The starting design was a 66-residue helical minibinder that sat against dephospho-CoA kinase from Armatimonadota using its second, third and fourth helices and a connecting loop.

Target sequence: MAAQAPKRRIAITGGICEGKSTVCGYLRELGYAVANADEAAREVFEEEPVQRALALALGCEAPVSRQQVRDRLALDPDFRRTLNRITHPRILERLDQLEASFVEVPLLVEACLQGRFDRVWVVTCGPEEQLRRLAQRLGSKAEARRLMATQLPTRAKIPFADAVIRTNRPESDVQAFVAELASREFAGAG

Starting binder: GLLERLFKKLKKKKPDVNPSFLRKVIKEIIEYLLEILGLDDEEIVEKVLEIFKNGGFSKFAEEYYD

The two are predicted to dock like this:
């Protein structure tokens, strides 16, 4: 029966421009479902009970926009605790209900979500290549450095990984490695 | 200081991790929380402990710090 044993759920994380979407693409080509935690969080923000609690906390009428929340956080950083109390329980429930074997979670470590998953894969190209890729996208090395600094450096995420996928290698090598890792987790007769 | 306080707490939870490696990881996280998020010492302690509470700490990751 399809529902009798829980399947392994693997978080895929890593820094901006380090190749998470490429790895997720390879997994989809192999036939795995890949969910996105940011989409789940956006959906939670729109849920009626969450909206009602946010409106009450802000002293306004629903619907509450993300801009209203950002504006309040700018004026009152302590509102972060209230926001988290309202949203995090539902985000955690939503993440636990995802049926995809893989979930892309860019801020996994920063949000302390590692324990919600059976495995953590960190995707990295290394900090020099990350800077190069982001600087090329933004047209400015200085701007790229500033944006990279807004996230926990990937080397500090790696200690929480069960596997590290390096994307500063030929695409065929990366694809083969991803297939091997997935096979180890789900080569299923075992 | 803050680094040493956190190191002592986390060393007890991760006795098999190389102490120098553990210290480097804690330092990197502290710097992020202080410099980017502007947290005070007690907020940093709470957040670091929460980060380590929710995941396994892998010994193989040590090779990525050198």
């Amino acid at each position: 029966m399809a529902a009798q044993a829980p399947k392994r759920r693997i978080a895929i994380t890593g820094g901006i421009c380090e190749g998470k979407s490429t790895v997720c693409g390879y997994l989809r080509e192999l036939g795995y479902a890949v969910a996105n935690a940011d989409e789940a969080a956006r959906e939670v923000f729109e849920e009626e009970p969450v909206q009602r609690a946010l409106a009450l906390a802000l002293g306004c009428e629903a619907p509450v926009s993300r801009q209203q929340v950002r504006d309040r956080l700018a004026l009152d950083p302590d509102f972060r605790r209230t926001l988290n109390r309202i949203t995090h329980p539902r985000i955690l429930e939503r993440l636990d209900q995802l049926e995809a074997s893989f979930v892309e979670v860019p801020l996994l470590v920063e949000a302390c979500l590692q324990g919600r998953f059976d495995r953590v894969w960190v995707v990295t190209c290394g900090p020099e290549e990350q800077l190069r890729r982001l600087a090329q996208r933004l047209g400015s090395k200085a701007e790229a450095r500033r944006l990279m600094a807004t996230q926990l450096p990937t080397r500090a995420k790696i200690p929480f990984a069960d596997a590290v996928i390096r994307t500063n290698r030929p695409e065929s090598d990366v694809q083969a490695f991803v297939a091997e890792l997935a096979s180890r987790e789900f080569a299923g007769a075992g | 200081g803050l680094l040493e306080r956190l190191f002592k707490k986390l060393k007890k939870k991760k006795p098999d991790v190389n102490p120098s490696f553990l210290r480097k990881v804690i330092k990197e996280i502290i710097e992020y929380l202080l410099e980017i998020l502007g947290l005070d010492d007690e907020e940093i302690v709470e957040k670091v402990l929460e980060i380590f509470k929710n995941g396994g700490f892998s010994k193989f990751a040590e090779e990525y710090y050198d």

The binder's Phe21, Val25, Phe57 and Ala61 gathered around Pro159 in a target loop. Helix 2 also ran along the target's Thr150 to Arg155, helix 3 covered Cys112 and Phe160, and helix 4 reached Ile158, Val164 and Arg166. Throughout, residues numbered above 66 are the target's. All structures and binding effects here, however plausible, were computed rather than measured.

Round 1 assessed Glu28Val, Tyr32Asp, Ile51Phe and Phe60Ile together, and the variant was predicted to bind less strongly than the start. All four original residues touched the target, with Ile51 lying against Val109, Cys112 and Phe160. The variant could not be placed reliably, and no single substitution could be blamed.

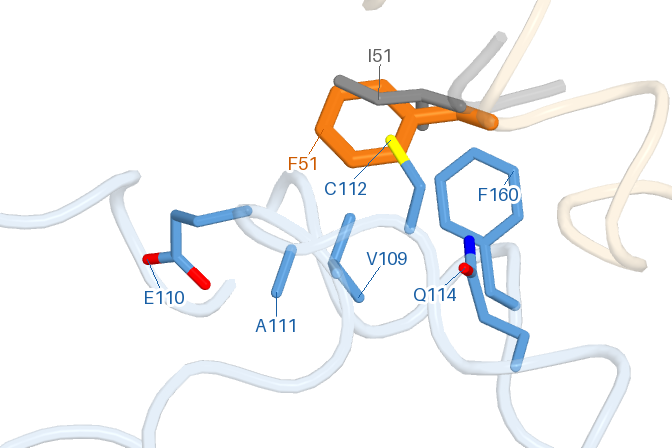
Ile51Phe laid onto the earlier pose near Val109, Cys112 and Phe160, with the old side chain gray, the new one orange and target residues blue. Dashes in these pictures mark polar contacts in a single prediction; a bond that most other predictions lack is treated as absent in the text.

With Phe52Leu in round 2, binding was likely to be poorer. This helix 3 ring had rested against the target's Phe160. The leucine version had no dependable pose, but the smaller side chain may have given up useful aromatic packing.

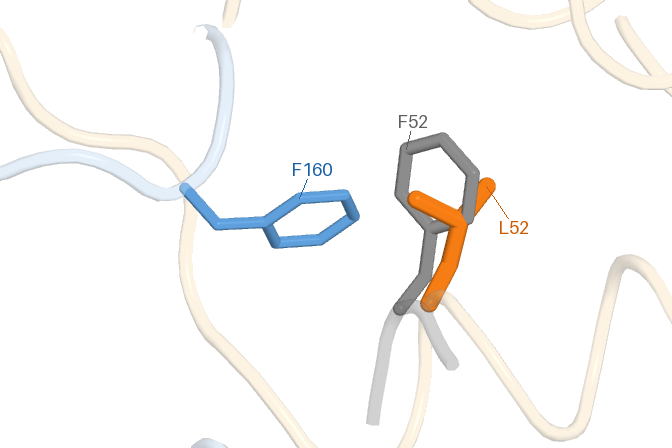
Phe52Leu beside target Phe160.

Round 3 brought Asn54Tyr, and predicted affinity improved. The helix 3 asparagine had only grazed Cys112, Gln114 and Gly115, whereas tyrosine settled against the latter two, probably because its broad ring could cover the backbone around a glycine. Elsewhere, the binder's Glu63 gained a salt bridge to Arg166. This became the current lead.

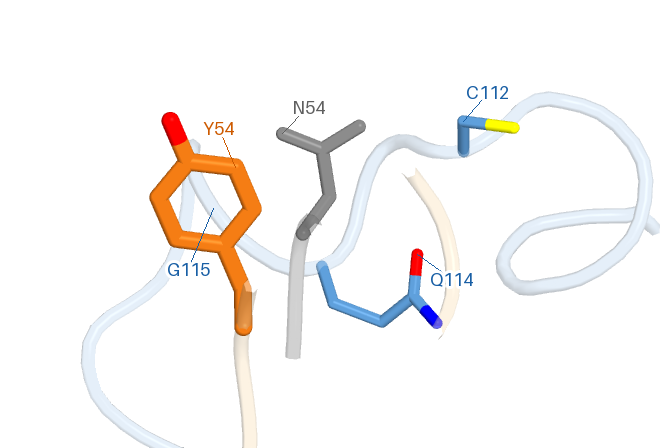
Asn54Tyr with target Cys112, Gln114 and Gly115.

Applied to that lead in round 4, Ile51Arg was predicted to be detrimental. No trustworthy pose emerged, but a long, charged side chain plausibly suited the nonpolar patch of Cys112 and Phe160 less well than isoleucine had.

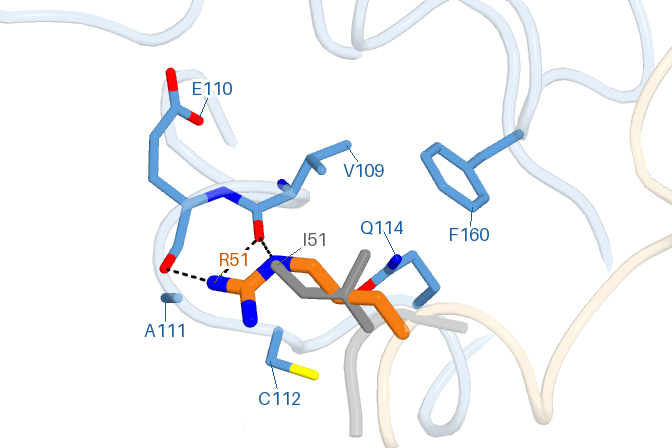
Ile51Arg near target Val109, Cys112 and Phe160.

The round 5 variant, Tyr32Asn with Lys47Glu, was modelled as binding far less strongly than the current lead. Tyr32 had spanned Glu110, Gln151 and Leu152, while Lys47 touched Cys112. Either losing the ring or reversing the charge could have hurt, and the variant's placement was too uncertain to say more.

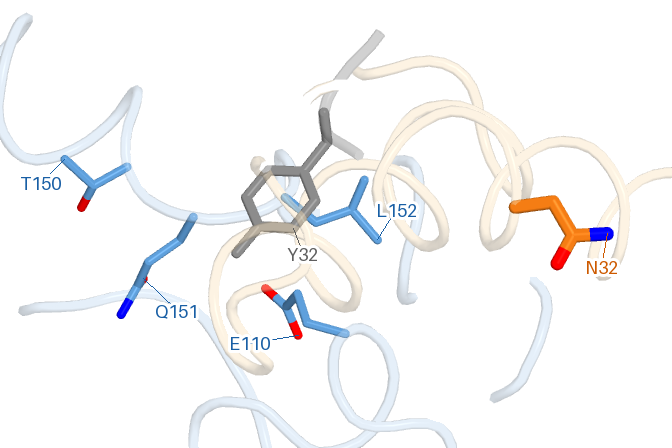
Tyr32Asn laid onto the earlier pose, with target Glu110, Gln151 and Leu152.

With Phe21Ile, Val25Tyr, Tyr32Gln and Ile51Ser in round 6, binding was expected to be much poorer. These reshaped the contacts with Pro159 and put smaller, polar groups where Tyr32 and Ile51 had packed. Lost hydrophobic contact seemed a reasonable explanation, though there was no reliable complex to inspect.

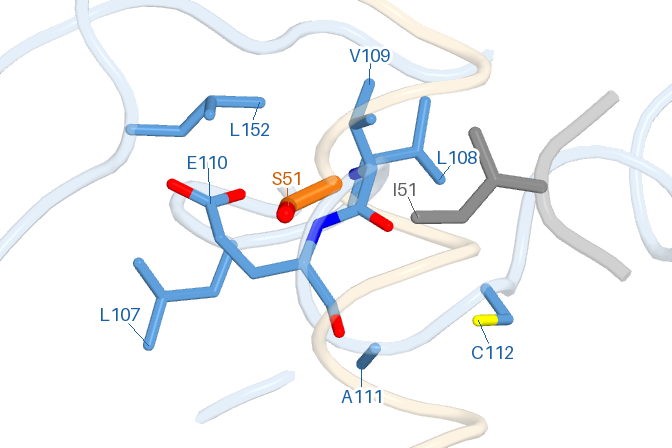
Ile51Ser laid onto the earlier pose, with target Val109, Cys112 and Leu152.

Round 7 tried Glu63Leu, and computed affinity worsened. Leucine could not keep helix 4's salt bridge to Arg166 and found no lasting contact of its own. The binder's Phe60 also came away from Ile158 and Val164, and new contacts from Tyr64 apparently did not compensate.

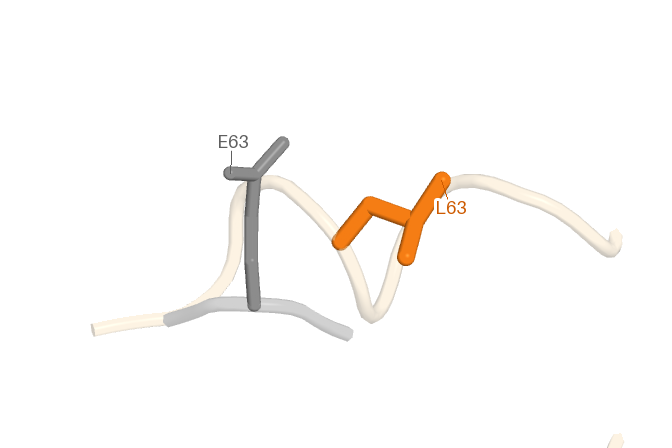
Glu63Leu, with the old binder laid onto the new pose.

In round 8, Val25Leu, Glu28Trp, Tyr54Thr and Tyr65Met were together predicted to be highly detrimental. In the current lead, Glu28 paired with Arg155, Tyr65 hydrogen-bonded to the backbone of Arg155 and Ala156, and Tyr54 covered Gln114 and Gly115. Removing those groups may have been costly, but the new binding geometry was unresolved.

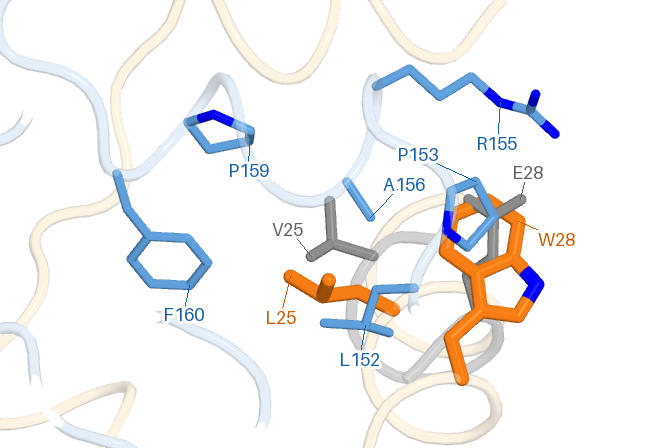
Glu28Trp and Val25Leu near target Pro153, Arg155 and Pro159.

Round 9 assessed Glu63Asp, which was predicted to bind less strongly than the current lead. Aspartate kept the charge yet lost the salt bridge to Arg166, suggesting that a side chain one methylene shorter could not reach.

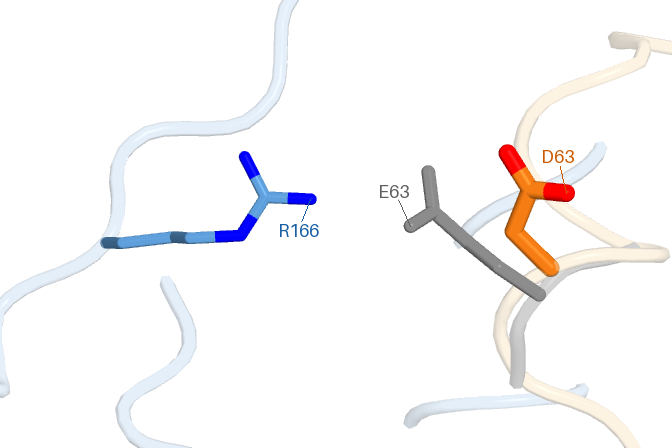
Glu63Asp with target Arg166.

With Ile29Gly and Leu37Phe in round 10, binding was likely to be far poorer. Ile29 had leaned on Leu152 and Phe160, while Leu37 merely brushed Arg80. Glycine removes packing and tends to destabilize helices, making it the natural suspect, but it was not tested alone and no convincing pose was found.

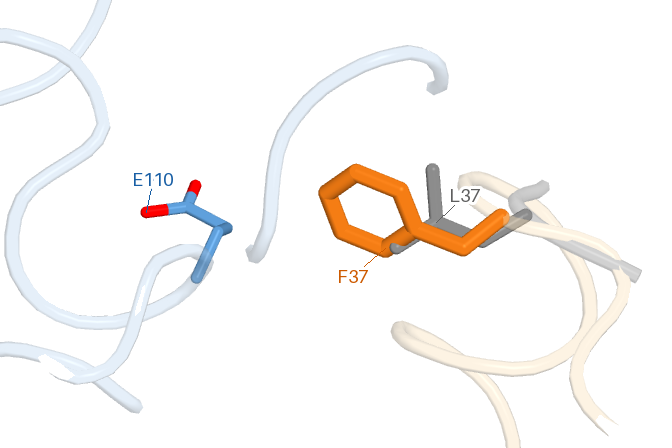
Leu37Phe laid onto the earlier pose, with target Glu110.

Round 11 introduced Ile29Thr, and predicted affinity fell. Threonine is branched like isoleucine but smaller and polar, presumably a poorer partner for Leu152 and Phe160. How this variant would sit remained uncertain.

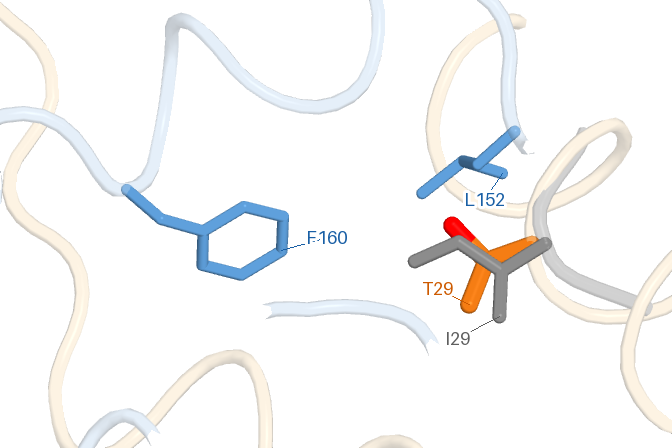
Ile29Thr with target Leu152 and Phe160.

Applied together in round 12, Val25Leu and Tyr64Phe were predicted to be beneficial. The longer leucine kept Pro159 and reached Ala156. Phe64 gave up a hydrogen bond to Arg166 but still packed against it and Ile158, and added Val164. The binder's Gly56 and Phe57 also gained backbone hydrogen bonds with Pro159. A closer nonpolar fit may explain the gain, though neither substitution could take sole credit. Both were carried forward.

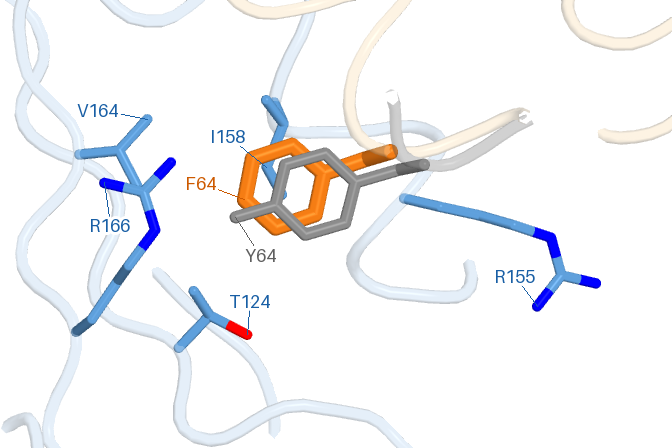
Tyr64Phe with target Ile158, Val164 and Arg166.

Round 13 assessed Ile51Arg on this new lead, and the variant was predicted to bind far less strongly. Arginine hydrogen-bonded to the backbone of Val109 and Glu110 and still touched Cys112, but it left Phe160, and the backbone bonds from Gly56 and Phe57 to Pro159 disappeared. The added polar contacts seemed a poor trade for that fit.

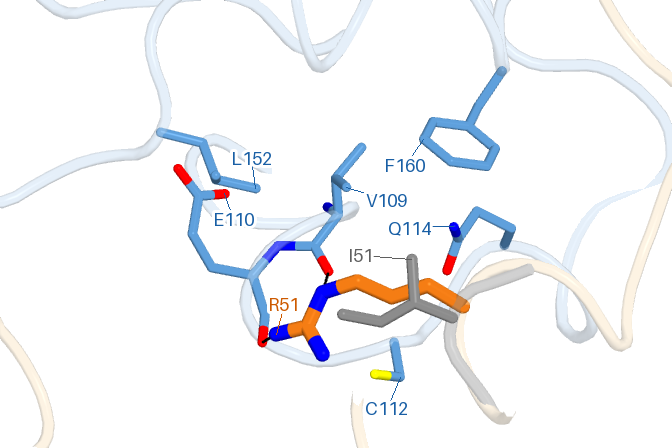
Ile51Arg with target Val109, Glu110, Cys112 and Phe160.

With Phe60Lys in round 14, binding was expected to be poorer. The helix 4 ring had covered Ala161, Ala163 and Val164, whereas lysine held no stable contact, as might be expected of a charged group beside nonpolar residues. The binder's loop also lost hydrogen bonds to Ile158 and Pro159.

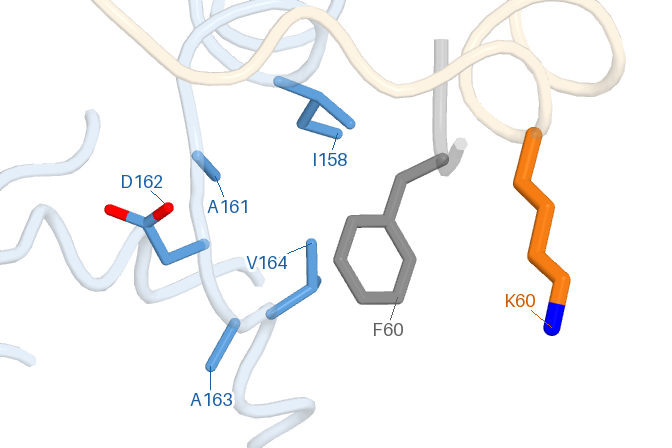
Phe60Lys near target Ala161, Ala163 and Val164.

Round 15 combined Phe21Tyr, Lys47Thr, Tyr54Lys and Phe60Gly, and computed affinity dropped sharply. Tyr21 stayed on Pro159, and Lys54 retained Gln114 and Gly115 while adding a hydrogen bond to the Phe117 backbone. However, Thr47 scarcely reached Cys112, Gly60 lost the ring's packing, and the salt bridge from Glu63 to Arg166 went too. Those losses probably outweighed the new bond.

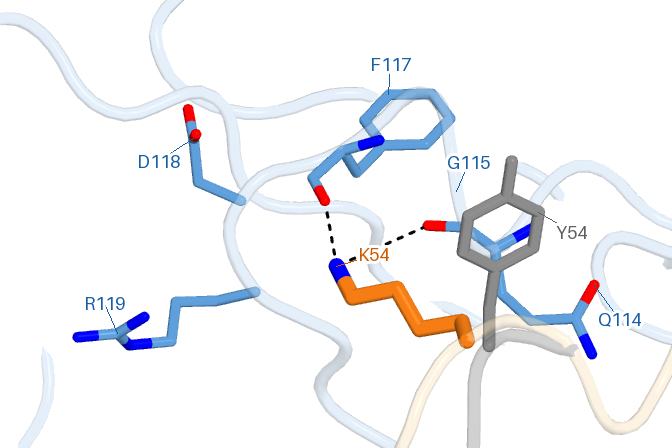
Tyr54Lys with target Gln114, Gly115 and Phe117.

Applied in round 16, Gly56Lys was predicted to be roughly neutral. This loop position kept its backbone bond to Pro159, and lysine added packing along Phe160 to Asp162 and a salt bridge with Asp162. Meanwhile Ser58 lost hydrogen bonds and Ile36 left Thr150, perhaps cancelling the benefit. The current lead stayed unchanged.

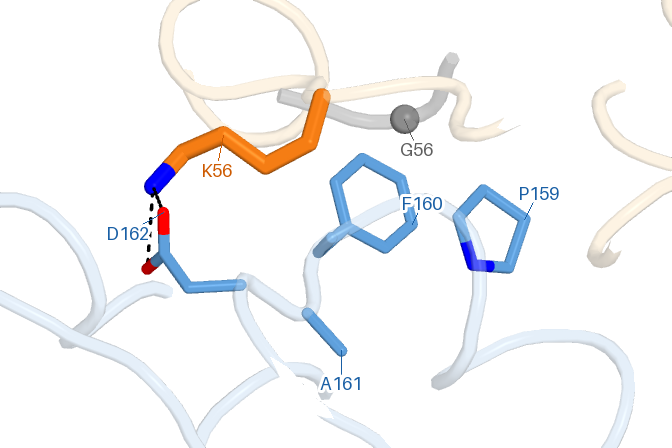
Gly56Lys near target Pro159, Phe160 and Asp162, with the old binder laid onto the new pose.

Round 17 assessed Glu28Asp, which was predicted to bind more strongly than the current lead. Aspartate preserved helix 2's salt bridge to Arg155 and also nestled against Pro153. The shortening that had cost a salt bridge at position 63 apparently suited the spacing here, and it was kept.

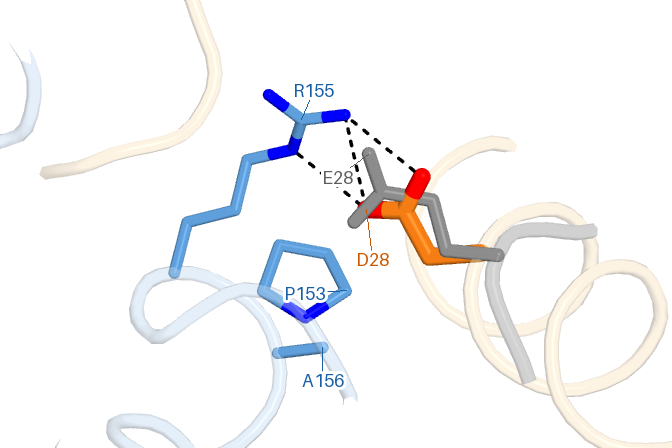
Glu28Asp with target Pro153, Arg155 and Ala156.

With Ile36Val, Leu37Lys, Gly56Lys and Phe60Lys in round 18, binding was likely to be better. Val36 stayed on Thr150, and Lys56 again touched Phe160 and paired with Asp162. Position 37 had no persistent contact before or after, and Lys60 surrendered the ring's packing. Since Gly56Lys alone had looked neutral and Phe60Lys alone unfavorable, the contacts did not explain the gain. All four were kept.

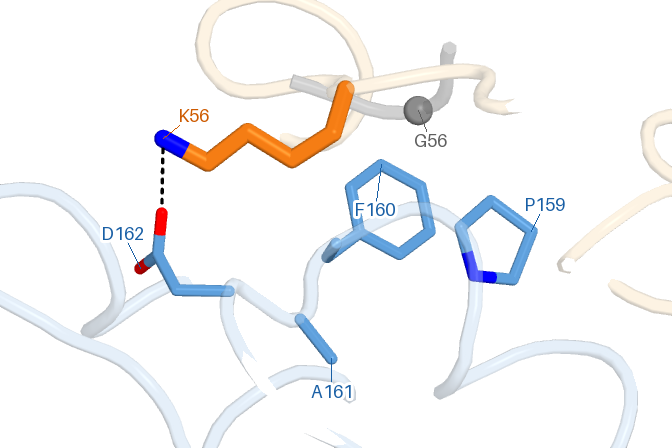
Gly56Lys beside target Phe160, Ala161 and Asp162, with the old binder laid onto the new pose.

That variant was the best overall, with a confidently modelled interface and predicted binding far better than the start's. It carried Val25Leu, Glu28Asp, Ile36Val, Leu37Lys, Asn54Tyr, Gly56Lys, Phe60Lys and Tyr64Phe.

Final binder: GLLERLFKKLKKKKPDVNPSFLRKLIKDIIEYLLEVKGLDDEEIVEKVLEIFKYGKFSKKAEEFYD

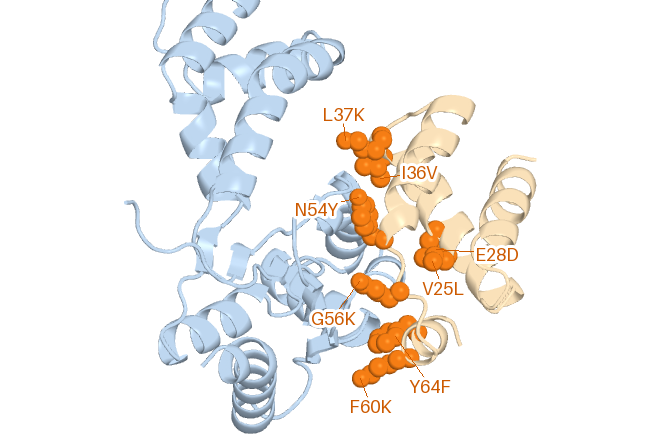
The whole final complex, with the target pale blue, the binder pale orange and side chains that differ from the start as orange spheres.

For this target, the predictions favored nonpolar cover over Leu152, Ile158, Pro159 and Phe160, supplied by the binder's Phe21, Leu25, Ile29, Tyr32, Ile51, Ala61 and Phe64, with the loop backbone at 56 and 57 hydrogen-bonded to Pro159. Around that center, they favored tyrosine at 54 over Gln114 and Gly115, a short acid at 28 for Arg155, and the longer glutamate at 63, although its salt bridge was not among the final contacts. They disfavored arginine at 51, a smaller or polar residue at 29, leucine in place of Phe52, and combinations that removed Tyr32. Lysine at 60 was favored only in company, and an extra polar contact was no assurance of better predicted binding when packing or backbone bonds were lost.